# Mutating a nanobody against an HMA domain-containing protein

Target, an HMA domain-containing protein: MTLALMALKLKVPNIACEDCAAKISNSIHVMEPDAKVDVDVSDKTVTVESAASEESIKQIIVAAGYQIEGY

Starting nanobody, numbered sequentially along the chain: QVQLVESGGGSVQAGGSLRLSCAASGNTDIIKAMGWFRQAPGKEREGVAALNVGSGTTYYADSVKGRFTVSLDNAKNTVYLQMNSLKPEDTALYYCAAATIRLSSGRFSTELFLYWGQGTQVTVSA

Modelled complex:
């Protein structure tokens, strides 16, 4: 059985700058050191590949002070 | 986890050159930018030079532009800082740093970088 990484793509409309991107990415990596995180400031999207559940990732982003569209 | 280890610091006369190295180990796949900061006694840590992994785009503080060159050896996960035409005001503790986001401008602050080395001292005498 091959363990597949789930690619979670989230719209985070209050991303404004590199400082926002760093806070989101750093917060995820503190909790999930092996996560692959891409934050697109222009598109206001966060893409995460992690073994952690989607709910856990979403809660980390919200706790860092960011809103997820449709959450 | 990412670990950063600097080397290459030392003492040199003004006009001289030094080359700093920073070897990254651990989960280096998450690193999207690497760079160098410095802190002189009584001053805040300031950005010196940085680059984006992948694209290779480089950024420099105005005070070092033309004198310092940042480069990356992807095969060794090692970033370098070649420092030429050194001045006494370059004296500082130099830190290697790594970020998990891409840099988009020549302005880079300490808050962008998650991982830090222990620092290596550079002393430039008149």
């Amino acid at each position: 059985m091959t363990l597949a990484l789930m690619a979670l793509k989230l719209k985070v409309p209050n991303i404004a700058c590199e400082d926002c991107a760093a806070k989101i990415s750093n917060s995820i990596h503190v909790m999930e050191p092996d996560a692959k995180v891409d934050v697109d400031v222009s598109d206001k999207t966060v893409t995460v590949e992690s073994a952690a559940s989607e709910e856990s990732i979403k809660q980390i982003i919200v706790a860092a002070g960011y809103q997820i569209e449709g959450y | 986890q990412v670990q950063l280890v600097e080397s290459g610091g030392g003492s040199v006369q003004a006009g001289g050159s030094l080359r700093l190295s920073c070897a990254a180990s651990g989960n280096t796949d998450i690193i999207k930018a690497m760079g160098w900061f410095r802190q002189a006694p009584g001053k805040e840590r300031e950005g010196v030079a940085a680059l984006n992994v992948g694209s290779g785009t480089t950024y420099y503080a105005d005070s070092v532009k033309g004198r310092f060159t940042v480069s990356l050896d992807n095969a060794k996960n090692t970033v370098y800082l070649q420092m030429n035409s050194l001045k006494p005001e370059d004296t500082a503790l130099y830190y290697c740093a790594a970020a998990t986001i891409r840099l988009s401008s020549g302005r880079f602050s300490t808050e962008l970088f998650l991982y830090w080395g222990q620092g290596t001292q550079v002393t430039v005498s008149a």

All structures here are models, and the effects on binding are estimates that no experiment has tested.

## Ile30Asn/Thr57Phe/Ile101Val

In the starting nanobody, Ile30 in CDR1 rests against target His29, and Ile101 in CDR3 against target Ala21 and Ala22. Thr57 in CDR2 makes no steady contact.

Together, the mutations are predicted to destabilize the complex, so the starting design remains the current lead. The mutant cannot be placed reliably on the target, and no single mutation can be blamed.

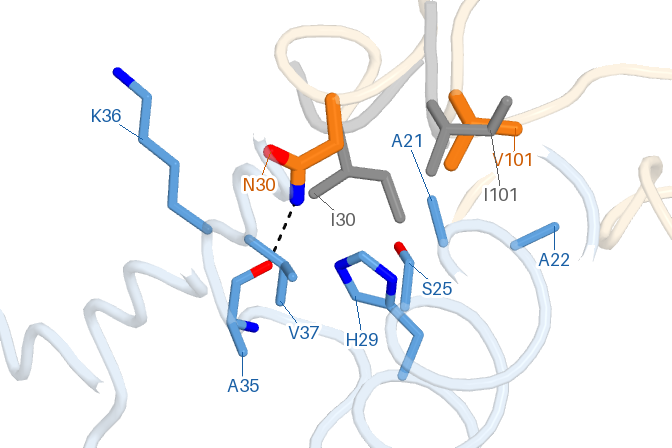
Ile30Asn and Ile101Val near target Ala21, Ala22 and His29, with old side chains gray, new ones orange and target residues blue. Dashes in these pictures mark polar contacts in a single prediction; the text goes by what most predictions agree on, which may be fewer bonds.

## Glu111Asn

Glu111 in CDR3 only grazes target Ala22 and Asn26. With asparagine here, the nanobody is expected to be a stronger binder and becomes the current lead.

Asn111 hydrogen-bonds to target Asp19 and, through its own backbone, to target Asn26. A neutral amide probably suits this helix better than a carboxylate, since target Glu18 and Asp19 are already negatively charged.

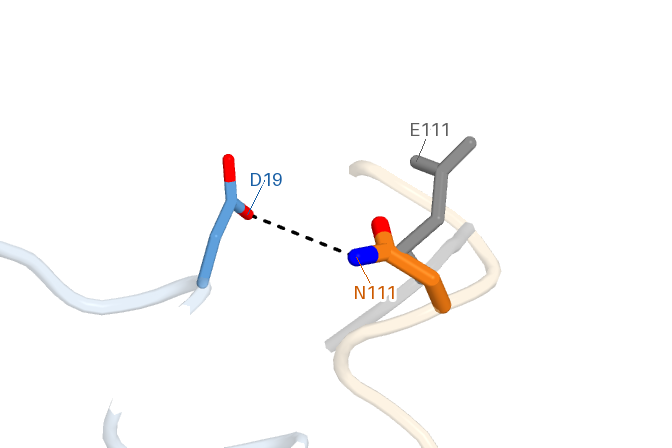
Glu111Asn beside target Asp19.

## Ile101Asn

Ile101 covers the methyl groups of target Ala21 and Ala22. Replacing it with asparagine is predicted to destabilize the complex severely, and isoleucine stays.

No dependable bound structure emerges. A plausible reason for the loss is that, in this loop, the amide gives up nonpolar contact without enough in return.

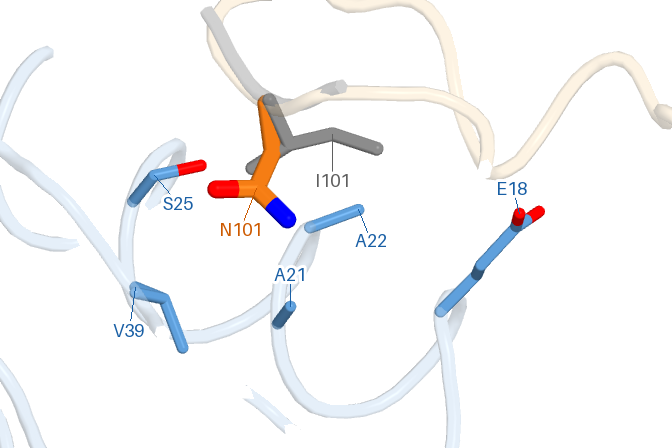
Ile101Asn with target Ala21, Ala22 and Ser25.

## Ile101Val/Leu114Phe

This mutant shortens Ile101, over target Ala21 and Ala22, and enlarges CDR3 Leu114, which lies against target Asn26 and His29. A weaker binder is expected, so neither mutation is kept.

Val101 still touches both alanines, Phe114 additionally reaches target Val30, and nanobody Asn27 settles against target Asp34. These contacts do not explain the loss.

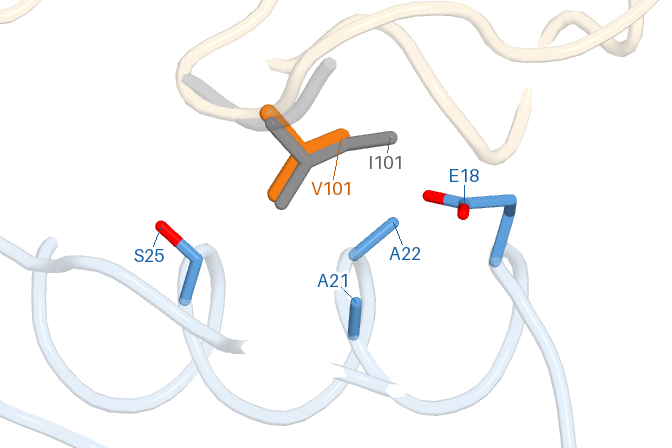
Ile101Val with target Ala21, Ala22 and Ser25.

## Ile30Val/Ser104Met

In the current lead, Ile30 only brushes target His29, Pro33, Ala35 and Lys36. Ser104 in CDR3 lies against target Glu18 and hydrogen-bonds to it through both side chain and backbone. The pair is predicted to stabilize the complex and is carried forward.

Val30 fits against target His29 and Asp34. Met104 gives up the side-chain hydrogen bond, keeps the other Glu18 contacts and reaches the nonpolar target Val41. Closer packing at either site could account for the gain.

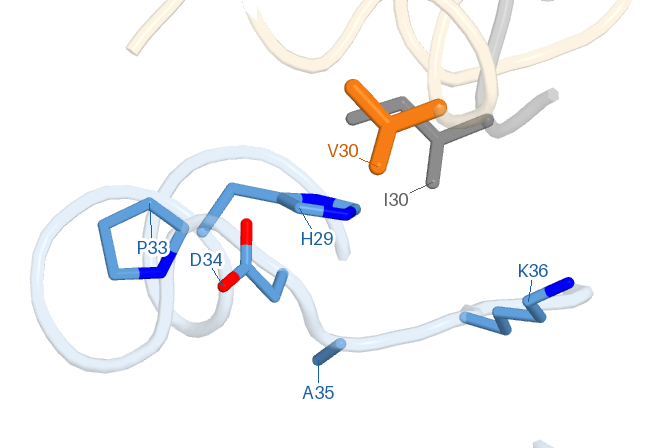
Ile30Val with target His29, Pro33 and Asp34.

## Ile101Asn with Met104 present

Ile101 still sits on target Ala21 and Ala22 in the updated lead. The asparagine mutant is expected to be a much weaker binder and is discarded.

Asn101 touches target Ala21 and hydrogen-bonds to its backbone and to target Ser25. Elsewhere, nanobody Ser105 loses a backbone hydrogen bond to target Glu18, and Asn111 loses its bond to target Asp19. The new bonds apparently fail to repay these losses and the cost of stripping water from the amide.

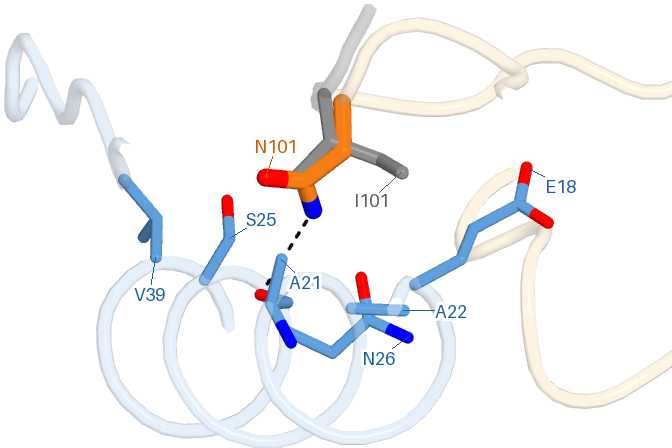
Ile101Asn among target Glu18, Ala21, Ala22 and Ser25.

## Met104Arg

Met104 spans target Glu18 and Val41. Arginine, also long but positively charged, is predicted to destabilize the complex, so methionine remains.

Arg104 keeps the backbone hydrogen bond and packing with Glu18, but loses Val41 and forms no salt bridge. A nearby acid does not guarantee that an added positive charge will pair with it.

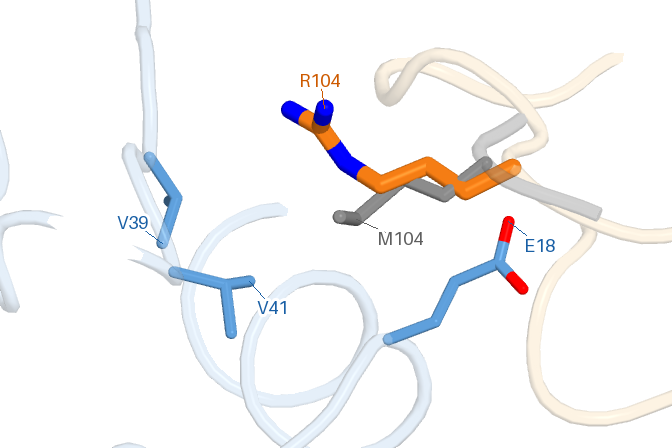
Met104Arg with target Glu18, Val39 and Val41.

## Ile101Asn/Leu114Ile

Asparagine replaces Ile101 over target Ala21 and Ala22, while Leu114, against target Asn26, becomes its beta-branched isomer. The prediction is a strongly destabilized complex, and the current lead is unchanged.

The bound arrangement is too uncertain to interpret. The result resembles that of Ile101Asn alone, suggesting that Ile114 does not compensate for it.

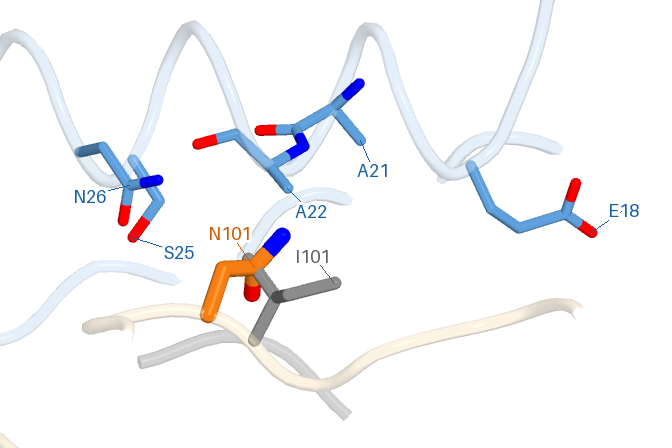
Ile101Asn near target Ala21, Ala22 and Asn26.

## Ile101Asn/Met104Gln/Leu114Ile

Ile101 contacts target Ala21 and Ala22, Met104 contacts target Glu18 and Val41, and Leu114 contacts target Asn26. Changing all three is expected to give a stronger binder, which becomes the current lead.

Gln104 retains the backbone bond to Glu18 and the packing on Val41, and adds hydrogen bonds to the backbone of target Val39 and Val41. Asn101 now lies against target Ser25 and Val39, also bonding to the Val39 backbone, while Ile114 stays on Asn26. Nanobody Arg102 gains a salt bridge to target Asp40, and Tyr115 gains packing and a hydrogen bond with target His29. In exchange, nanobody Lys32 loses its salt bridge to target Asp38, Ser105 its backbone bond to target Glu18, and Leu112 its contact with target Asp19.

Only Met104Gln separates this mutant from the previous one, so glutamine makes the difference in this background. It may anchor CDR3 along the target's strand, where Asn101 finds a useful partner. A mutation that is costly alone can thus belong to a favorable combination.

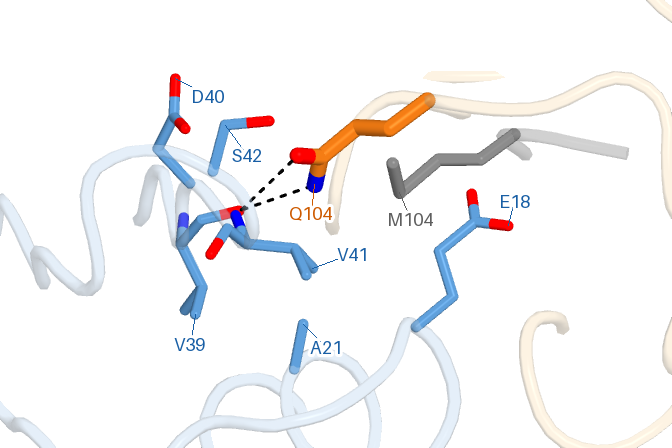
Met104Gln with target Glu18, Val39, Asp40 and Val41.

## Ile114Ser

Ile114 leans on target Asn26. Small, polar serine is predicted to destabilize the complex and is not adopted.

Ser114 scarcely reaches Asn26. Nanobody Tyr115 loses its hold on target His29, and Lys32 its hydrogen bond to the backbone of target Val37. The bulk of isoleucine probably supports contacts beyond its own.

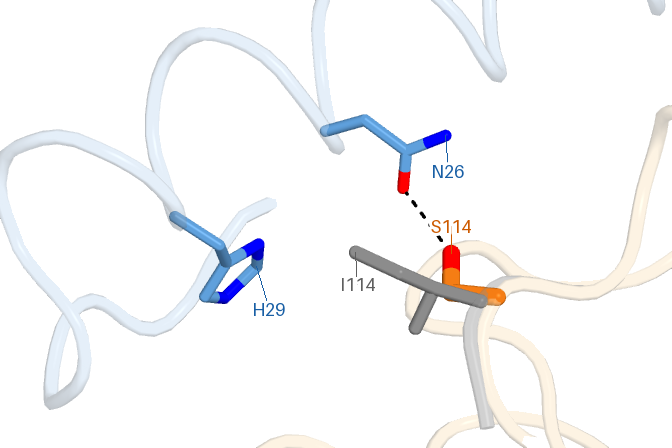
Ile114Ser beside target Asn26 and His29.

## Ser109Tyr/Asn111Lys/Ile114Gln

In the current lead's CDR3, Ser109 hydrogen-bonds to target Asp19, Asn111 now only skims target Asp19, Ala22 and Asn26, and Ile114 rests on Asn26. This mutant is expected to bind far more weakly and is dropped.

Modeling gives no trustworthy placement. Crowding by tyrosine or loss of the nonpolar isoleucine might contribute, but the three effects cannot be separated.

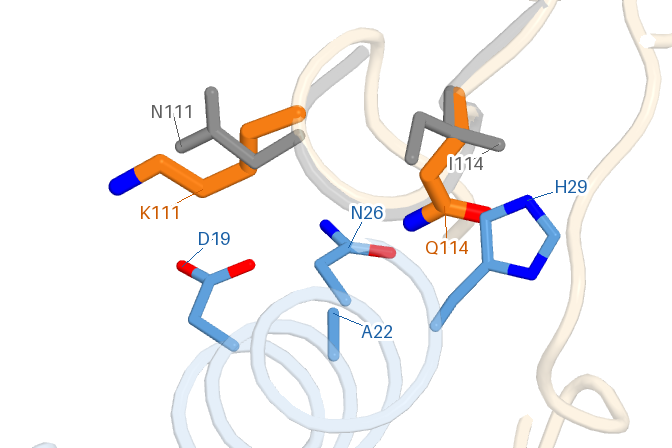
Asn111Lys and Ile114Gln, overlaid on the earlier design's pose, with target Asp19, Ala22, Asn26 and His29.

## Val30Asn/Asn101Val/Ile114Leu

Val30 touches target His29 and Asp34, Asn101 touches target Ser25 and bonds to the target's Val39 backbone, and Ile114 meets target Asn26. A large destabilization is predicted, so the current lead stands.

The mutant's contacts cannot be assigned with confidence. Valine cannot reproduce the side-chain hydrogen bond of Asn101, which may be part of the cost.

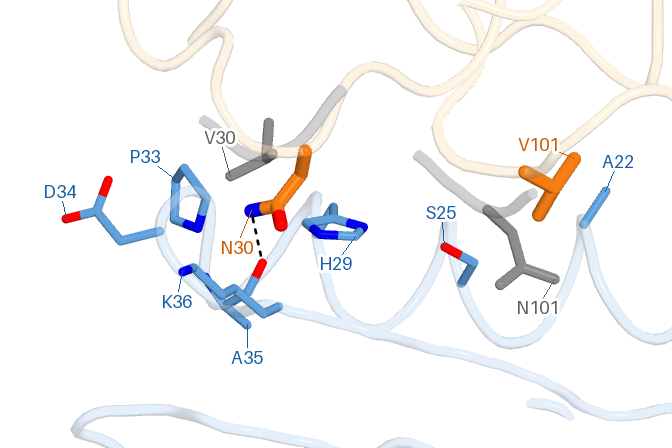
Val30Asn and Asn101Val with target Ser25, His29 and Asp34.

## Ser105Ile

Ser105 in CDR3 hydrogen-bonds to target Glu18. Isoleucine is expected to make the nanobody a much weaker binder, and serine is retained.

Ile105 presses against Glu18 and bonds to it only through the nanobody backbone. Setting a bulky hydrocarbon beside a carboxylate, in place of a hydroxyl partner, probably leaves the charge poorly satisfied.

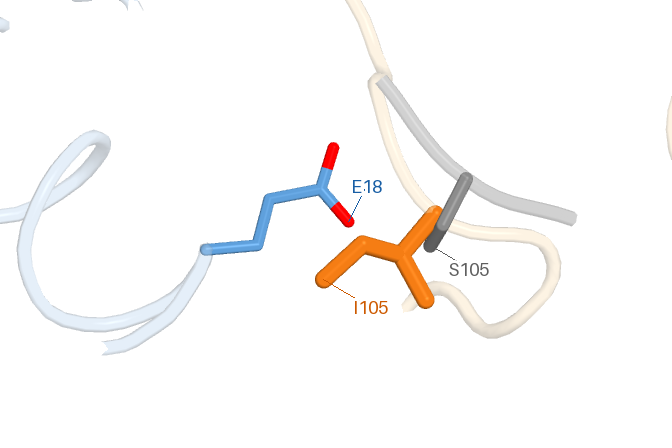
Ile105 replacing Ser105 beside target Glu18.

## Ile114Val

Ile114, on target Asn26, is shortened by one carbon. The mutation is predicted to destabilize the complex and is set aside.

Val114 makes only glancing contact with target Asn26 and His29, and nanobody Lys32 again loses its bond to target Val37. Together with the serine mutant, this suggests that the position needs reach as well as nonpolar character.

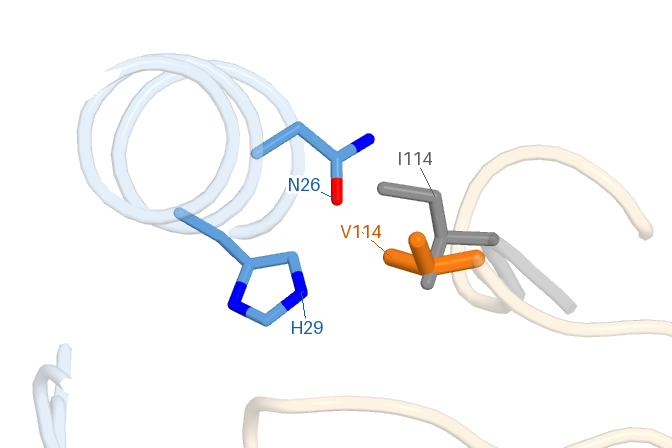
Ile114Val beside target Asn26 and His29.

## Gln104Phe

Gln104 bonds to target Glu18 through its backbone, and to the backbone of target Val39 and Val41 through its amide. With phenylalanine, a far weaker binder is expected, so glutamine stays.

No convincing bound model results. A phenyl ring cannot make the amide's hydrogen bonds, and their loss may also leave nanobody Asn101 unsupported.

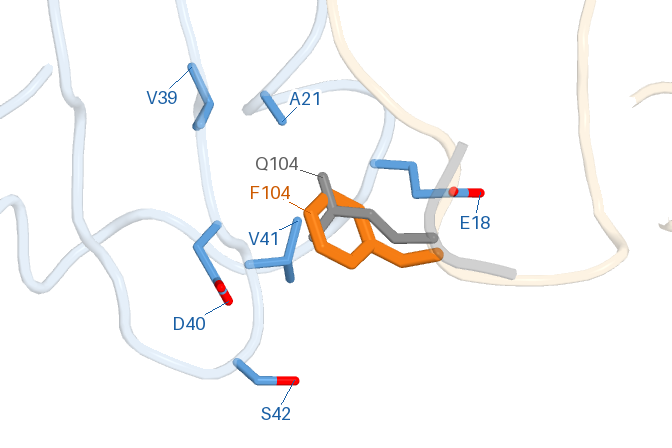
Gln104Phe with target Glu18, Val39 and Val41.

## Thr100Val

Thr100 in CDR3 hydrogen-bonds to target Ser25 and lies against target His29. Valine has nearly the same shape, with a methyl in place of the hydroxyl. The swap is predicted to stabilize the complex and joins the current lead.

Val100 nestles against both Ser25 and His29. Nanobody Asn111 regains its backbone bond to target Asn26, although Val30 loses its packing with His29. The hydroxyl may have cost more to remove from water than its hydrogen bond returned.

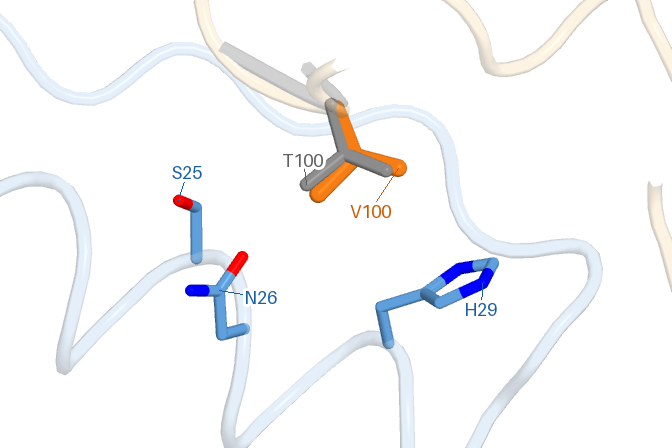
Thr100Val with target Ser25, Asn26 and His29.

## Asn101Tyr/Leu103Lys/Ser105Tyr

Within CDR3, Asn101 engages target Ser25 and Val39, Leu103 lightly touches target Glu18, and Ser105 hydrogen-bonds to that glutamate. These mutations are predicted to destabilize the complex greatly, and none is kept.

How the mutant would sit is unclear. Large rings replacing small polar side chains could disrupt the loop's fit, though no mutation is tested alone.

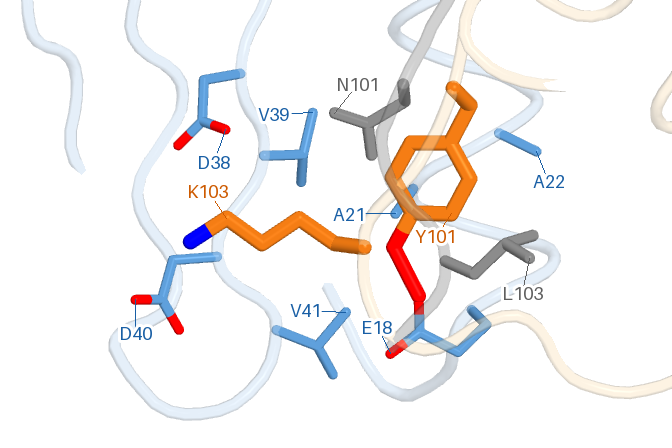
Asn101Tyr and Leu103Lys with target Glu18, Ala21 and Val39.

## The final design

The best design carries Ile30Val/Thr100Val/Ile101Asn/Ser104Gln/Glu111Asn/Leu114Ile. It is expected to be a much stronger binder than the starting nanobody, and its interface is modeled with confidence.

Final sequence: QVQLVESGGGSVQAGGSLRLSCAASGNTDVIKAMGWFRQAPGKEREGVAALNVGSGTTYYADSVKGRFTVSLDNAKNTVYLQMNSLKPEDTALYYCAAAVNRLQSGRFSTNLFIYWGQGTQVTVSA

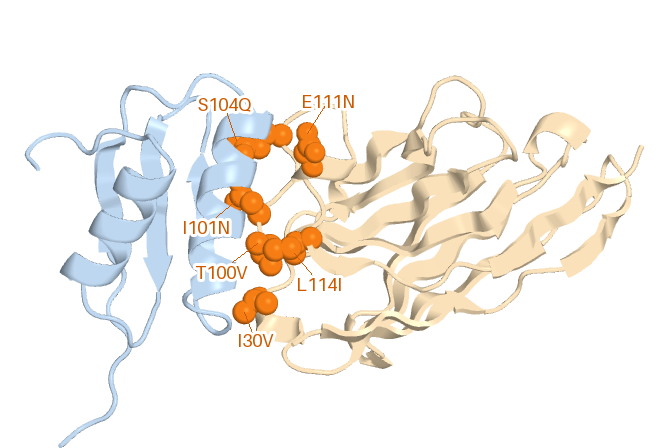
The whole final complex, with the target pale blue, the nanobody pale orange and side chains that differ from the start as orange spheres.

## What this target wants from a binder

CDR3 carries most of the modeled interface. Along the target's helix at Ser25, Asn26 and His29, the predictions favor nonpolar side chains of matching size: valine at nanobody position 100 and isoleucine at 114, with Tyr115 alongside. Near the acidic target Glu18 and Asp19, they favor neutral hydrogen-bonding groups, with serine at 105, the original Ser109, and asparagine over glutamate at 111.

At the backbone of target Val39 and Val41, the favored arrangement is a pair of amides, Gln104 with Asn101. Nanobody Arg102 forms salt bridges to target Asp38 and Asp40 nearby. CDR1 completes the site, with Asn27 and Val30 at target Asp34 and Lys32 bonded to the backbone of target Val37.

The predictions argue against Asn101 without Gln104, arginine or phenylalanine at 104, isoleucine at 105, and shorter side chains at 114. They favor judging each mutation together with its neighbors, because a new contact at one position can come with losses elsewhere in the loop.